# Designing a minibinder for O-acetyl-ADP-ribose deacetylase

The target is O-acetyl-ADP-ribose deacetylase from an Alphaproteobacteria bacterium.

Target sequence: MIELFRGDITTLGVDAIVNAANETLLGGGGVDGAIHRAAGPELLAECRRLGGCPTGEARITAGYRLPARHVIHTVGPIWRDAGTEDVLLAACYRNCFALAREYGLGSIAFPAISTGVYGFPPARAAGIAVAGAQTHGAGFARIVFACFDEATEALYREELASP

Starting binder: MLGRLARVLRQGAERLLDREAGSASAERIRKAVRVLAAAEREFADESERAYPLESASEIMRVVLKRYLTDEQTERLIREAERRLRQ

This is the structural model for those sequences.
Amino acid sequence: MIELFRGDITTLGVDAIVNAANETLLGGGGVDGAIHRAAGPELLAECRRLGGCPTGEARITAGYRLPARHVIHTVGPIWRDAGTEDVLLAACYRNCFALAREYGLGSIAFPAISTGVYGFPPARAAGIAVAGAQTHGAGFARIVFACFDEATEALYREELASP
Amino acid sequence: MLGRLARVLRQGAERLLDREAGSASAERIRKAVRVLAAAEREFADESERAYPLESASEIMRVVLKRYLTDEQTERLIREAERRLRQ
Repeated sequence: MIELFRGDITTLGVDAIVNAANETLLGGGGVDGAIHRAAGPELLAECRRLGGCPTGEARITAGYRLPARHVIHTVGPIWRDAGTEDVLLAACYRNCFALAREYGLGSIAFPAISTGVYGFPPARAAGIAVAGAQTHGAGFARIVFACFDEATEALYREELASP
Repeated sequence: MLGRLARVLRQGAERLLDREAGSASAERIRKAVRVLAAAEREFADESERAYPLESASEIMRVVLKRYLTDEQTERLIREAERRLRQ
């Protein structure tokens, strides 16, 4: 079941929350910073041991002080209008679901990926996110899109209303 | 496989566009052709081991659903998989 949640992803008691990370996995601004702050310093230590993550891929860690049991870190593309960004963002969703399934997880929550300073057009990103969940989400009890503002929530609602 | 799959999908999308010329869906099919052409170029040197055919197909389904119906998407994907497995 795909749900929308208007609020802070770090508060969600799901099996995994997804982090919009950078390739170093060593933290940053936005949702990445919020996740690291809420999880506590052990998250950074585990991320350091992973040794980075290429754009389009995903890695899983424990959730530490988060209500969520795990964090799945994925690295979305920087928007350059180069033609690869749709494919790389789609890969993020595919790989996050694959990891969640590998670990036997039944619930997952996603932030908007690549739409902040990375510049991915928000409506286009929402379309890829919803299509990713519809394509890969069979068997999950809950799939949540966490939207921190009304504009983002409206974009996801519109995509869910379309086939 | 992303680049090779994108090439075969682009060829299939071009044939679909020829059949659907003048229809309401033609502009969306043209957009799919452009995205596939870009992916073909930009992933031309991607290792096949990073994304084997099955994984590449899963990714490309998501991309194509932005532009094409589910039926059109599955038809193109199945045909491309057939050609690449030969």

All structures and outcomes here are computed predictions, not measurements.

## Helices 2 and 3 and the loop between them

Problem: In binder helix 2, A38 rests against the target's loop residue G83. Predict the consequence of A38R for target engagement.

Solution: Predicted engagement is much stronger, and A38R is carried forward. The arginine keeps the G83 contact, forms a salt bridge with target D81 and hydrogen-bonds to its backbone. This anchor probably outweighs losses elsewhere, including binder Y67's hydrogen bonds to target D86 and R124.

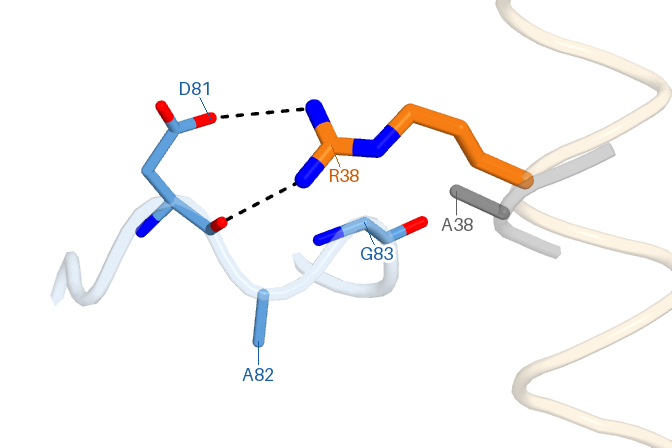
A38R beside target D81, A82 and G83, with the old side chain gray, the new one orange and target residues blue. In every panel, a dashed line is a polar contact in that particular model; the text counts only contacts that most of the models share.

Problem: Binder loop residue F43 touches target T84, V87 and L88. In helix 3, R61 meets target T135, while R66 lies against target G127 and I128, near the similarly charged R124. Report the expected binding outcome of F43M/R61K/R66K relative to the best design so far.

Solution: Binding is expected to be greatly impaired. The mutant has no reliable placement, so no single substitution can be blamed.

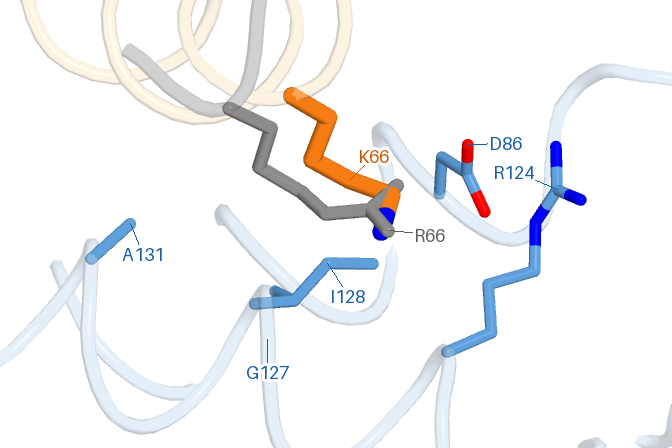
R66K near target R124, G127 and I128.

Problem: Binder loop residue R49 makes no steady contact, and V63 in helix 3 touches target V87. If you try R49L/V63I, what do you anticipate?

Solution: A large predicted decline, with no convincing bound arrangement. Isoleucine may crowd target V87, but its effect is not isolated.

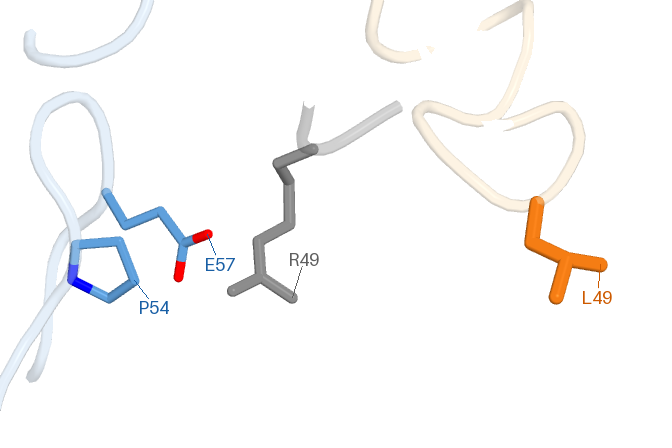
R49L overlaid on the earlier pose, near target P54 and E57.

Problem: In binder helix 2, I29 has no stable target partner, while R38 holds target D81. Predict the consequence of I29V/R38E.

Solution: Modelled engagement is much weaker, and the pose is uncertain. Glutamate plausibly repels D81, though I29V may also contribute.

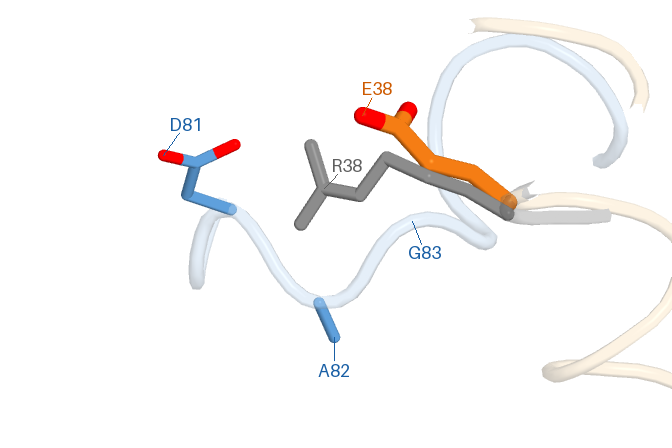
R38E overlaid on the earlier pose, beside target D81 and G83.

## Helix 3 and the target helix around A131

Problem: Binder K65 only grazes target Q134 and T135. Report the expected outcome of K65R.

Solution: Predicted binding is comparable, and the substitution is not kept. Arginine lies against target A131, Q134 and T135 and hydrogen-bonds to Q134, yet these contacts bring no evident gain.

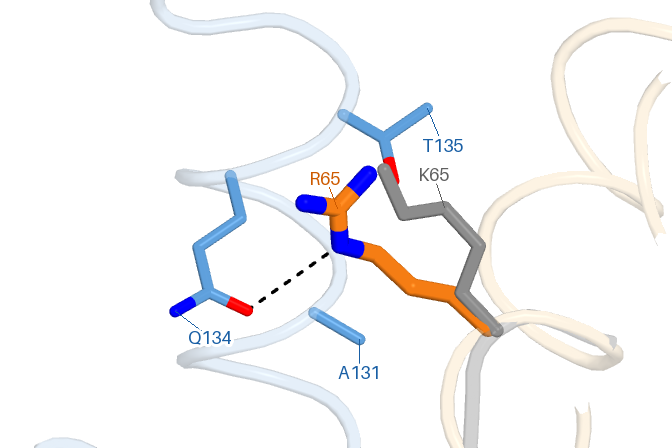
K65R with target A131, Q134 and T135.

Problem: Binder R66 touches target G127 and I128, close to the positive R124. What do you anticipate from R66Y?

Solution: A large predicted decline. Tyrosine leans on target R124, and binder Y67 regains its hydrogen bonds, but the G127 and I128 contacts disappear, as does binder R38's salt bridge to target D81. The cost may come from a shift in how the whole binder sits.

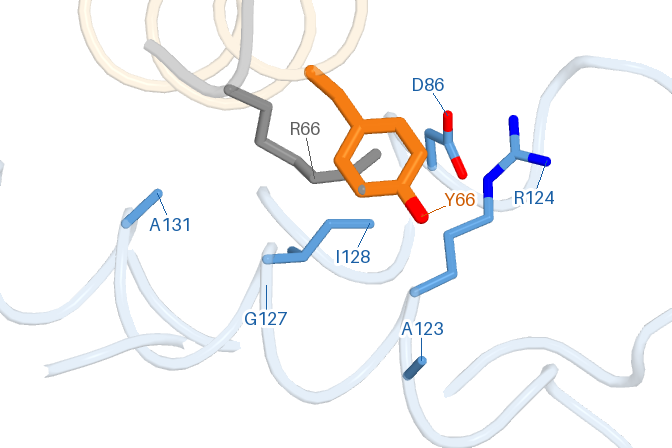
R66Y among target D86, R124, G127 and I128.

## Around target D81 and R94

Problem: Binder R38 bonds to target D81 and touches G83. Predict the consequence of R38D.

Solution: Predicted engagement is weaker. Aspartate still touches G83 but loses both the salt bridge and the backbone hydrogen bond, suggesting that arginine's reach and positive charge suit this loop.

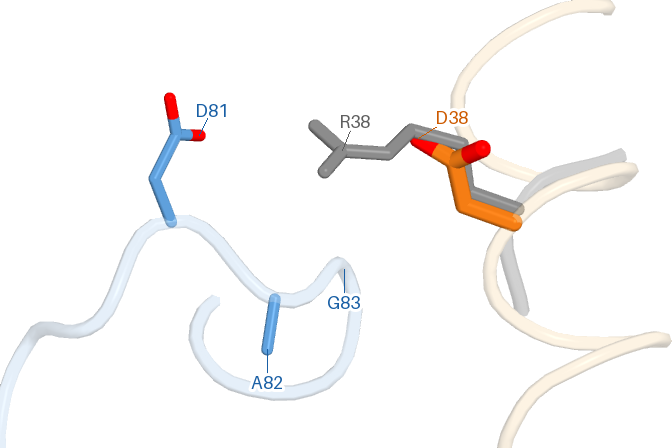
R38D beside target D81, A82 and G83.

Problem: Binder R49 lacks a steady partner, whereas I59 in helix 3 nestles against target V87, A90, A91 and R94. Report the expected outcome of R49Q/I59R.

Solution: Binding is expected to be severely impaired, and no dependable complex emerges. Forcing a positive charge into a largely nonpolar patch beside R94 is a plausible cause, although R49Q cannot be excluded.

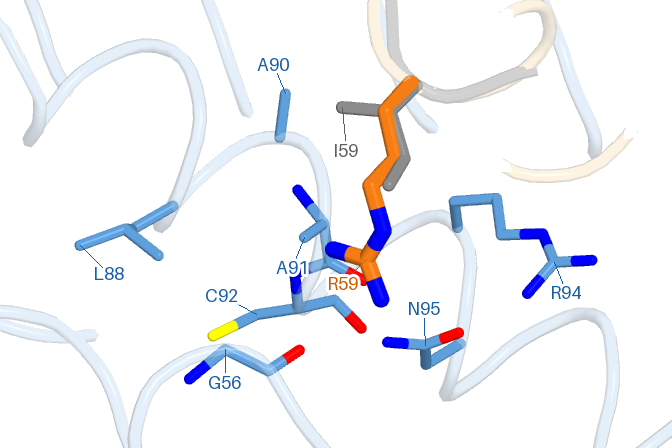
I59R overlaid on the earlier pose, near target A90, A91 and R94.

Problem: S55 in binder helix 3 hydrogen-bonds to target R94. If you try S55E, what happens to binding?

Solution: The prediction is a steep decline, without a trustworthy pose. Glutamate looks like a natural partner for arginine, and the contacts do not explain the result.

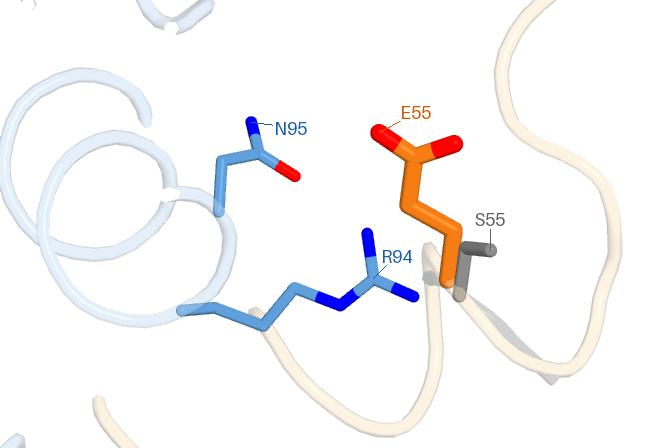
S55E overlaid on the earlier pose, beside target R94 and N95.

## Along helix 3 and the binder loops

Problem: Binder loop residue A24 has no steady contact, S55 bonds to target R94, and R66 touches target G127 and I128. Predict the consequence of A24S/S55E/R66Y.

Solution: Modelled engagement is stronger, and all three substitutions join A38R in the best design so far. E55 forms a salt bridge with target R94, Y66 covers target R124, G127 and I128, and binder Y67 again bonds to target D86 and R124. S24 makes no lasting contact.

Pairing with R94 and removing repulsion near R124, this time with the D81 salt bridge intact, may explain the gain. Yet S55E and R66Y each fare far worse alone, so the credit belongs to the combination.

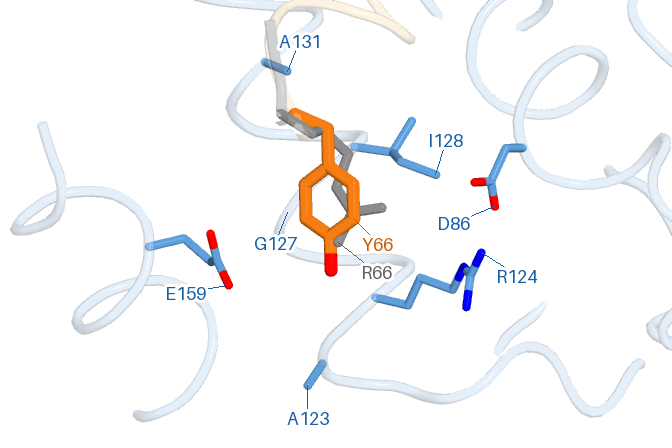
R66Y with target D86, R124, G127 and I128.

Problem: Binder F43 touches target T84, V87 and L88, and K65 now rests on target A131 and Q134. Report the expected outcome of F43I/K65R relative to the best design so far.

Solution: Predicted binding improves, and both substitutions are kept. I43 touches only V87, while R65 adds contact with target T135 and a hydrogen bond to Q134. Arginine's reach may help, but K65R alone makes little difference in the earlier background, so the smaller loop residue or the new context may matter too.

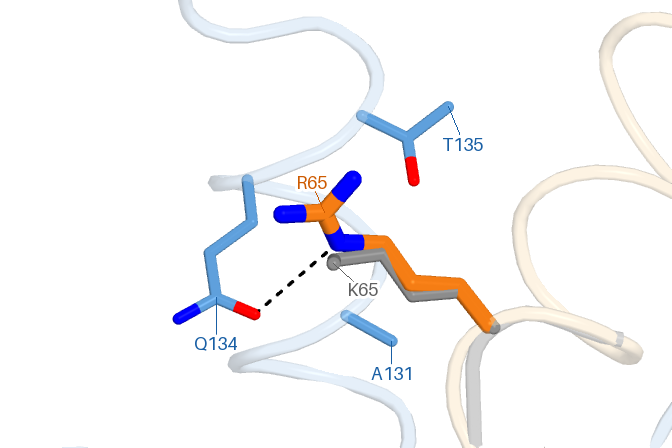
K65R beside target A131, Q134 and T135.

Problem: Binder loop residue Y51 hydrogen-bonds to target N95, and I59 sits against target A90, A91 and R94. What do you anticipate from Y51E/I59L?

Solution: A large predicted decline, leaving the binder's placement unresolved. Glutamate may not reach N95, or leucine's different branching may fit poorly.

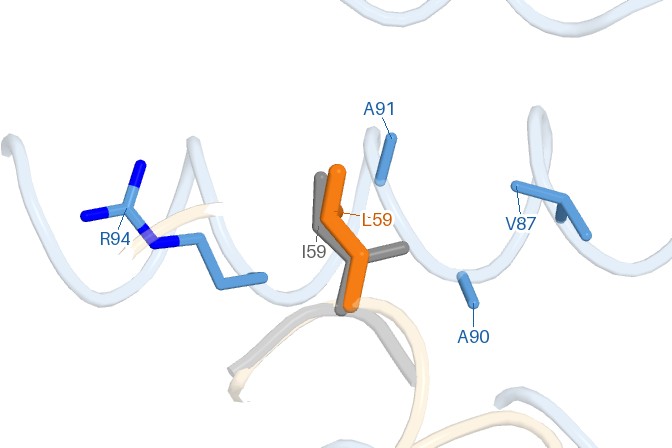
I59L overlaid on the earlier pose, near target V87, A90, A91 and R94.

Problem: Binder R61 lies against target T135. Predict the consequence of R61W.

Solution: Computed engagement is much weaker, with no credible docking. A bulky, rigid ring may not fit where flexible arginine does.

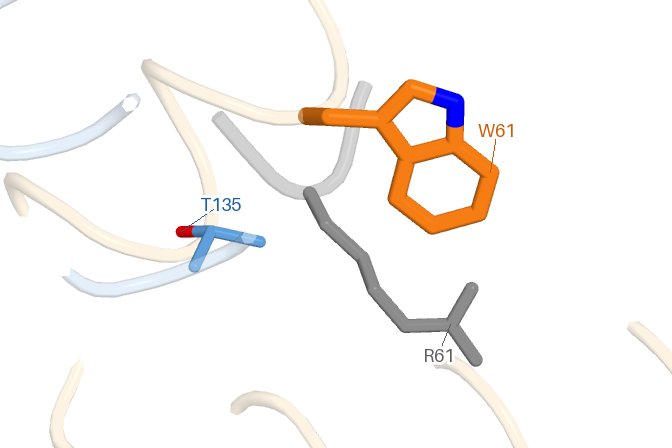
R61W overlaid on the earlier pose, beside target T135.

Problem: Binder R49 now sits near the like charge of target R94, Y51 bonds to target N95, and E55 rests on R94. Report the expected outcome of R49Y/Y51L/E55D.

Solution: Binding is expected to be greatly impaired, and the pose is unreliable. Leucine cannot make a side-chain hydrogen bond and aspartate shortens the acid's reach, which may outweigh any relief of repulsion.

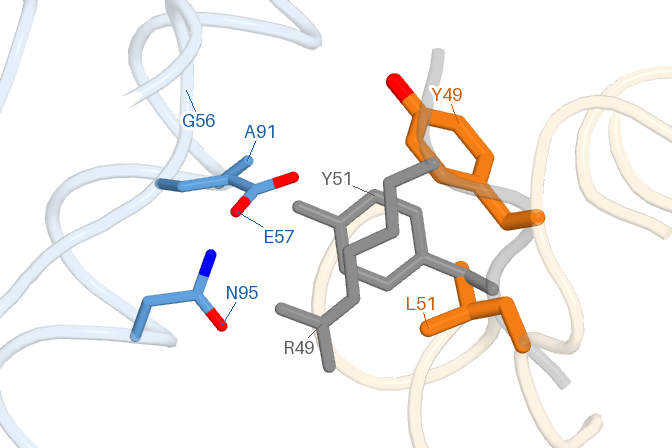
R49Y and Y51L overlaid on the earlier pose, near target G56, E57, A91 and N95.

Problem: Binder R38 holds target D81, E55 touches target R94, and V63 meets target V87. If you try R38F/E55Q/V63I, what do you anticipate?

Solution: A large predicted decline, with no well-defined complex. Phenylalanine cannot form the D81 salt bridge, but the lost charge at 55 or added bulk at 63 could also matter.

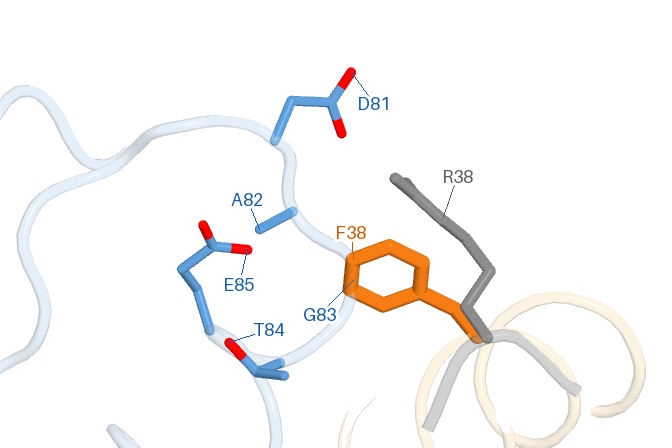
R38F overlaid on the earlier pose, near target D81, G83 and T84.

## The interface as a whole

The best design overall carries A24S/A38R/F43I/S55E/K65R/R66Y and is predicted to bind far better than the start, with a confidently modelled interface.

Final binder: MLGRLARVLRQGAERLLDREAGSSSAERIRKAVRVLARAEREIADESERAYPLEEASEIMRVVLRYYLTDEQTERLIREAERRLRQ

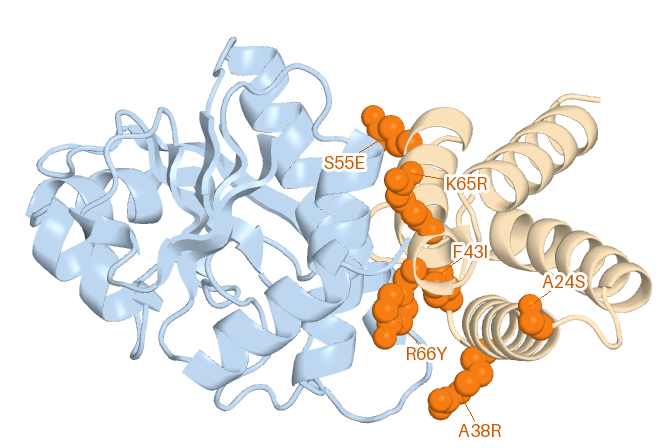
The final complex, with the target pale blue, the binder pale orange and side chains that differ from the start as orange spheres.

The predictions most clearly favor arginine at binder position 38, reaching target D81. At the center, they favor keeping nonpolar side chains: binder L2, I43, M60 and V63 around target V87, and binder I59 and V62 around target A90.

Polar contacts border this patch, with binder Y51 bonding to target N95, E58 to R94, R65 to Q134, and Y67 to D86 and R124. Glutamate at 55 and tyrosine at 66 are favored when introduced together with S24, but not singly.

The predictions argue against acids at binder position 38 and tryptophan at 61. They also discourage replacing binder Y51, I59 or V63, though that evidence comes only from mutants with several substitutions.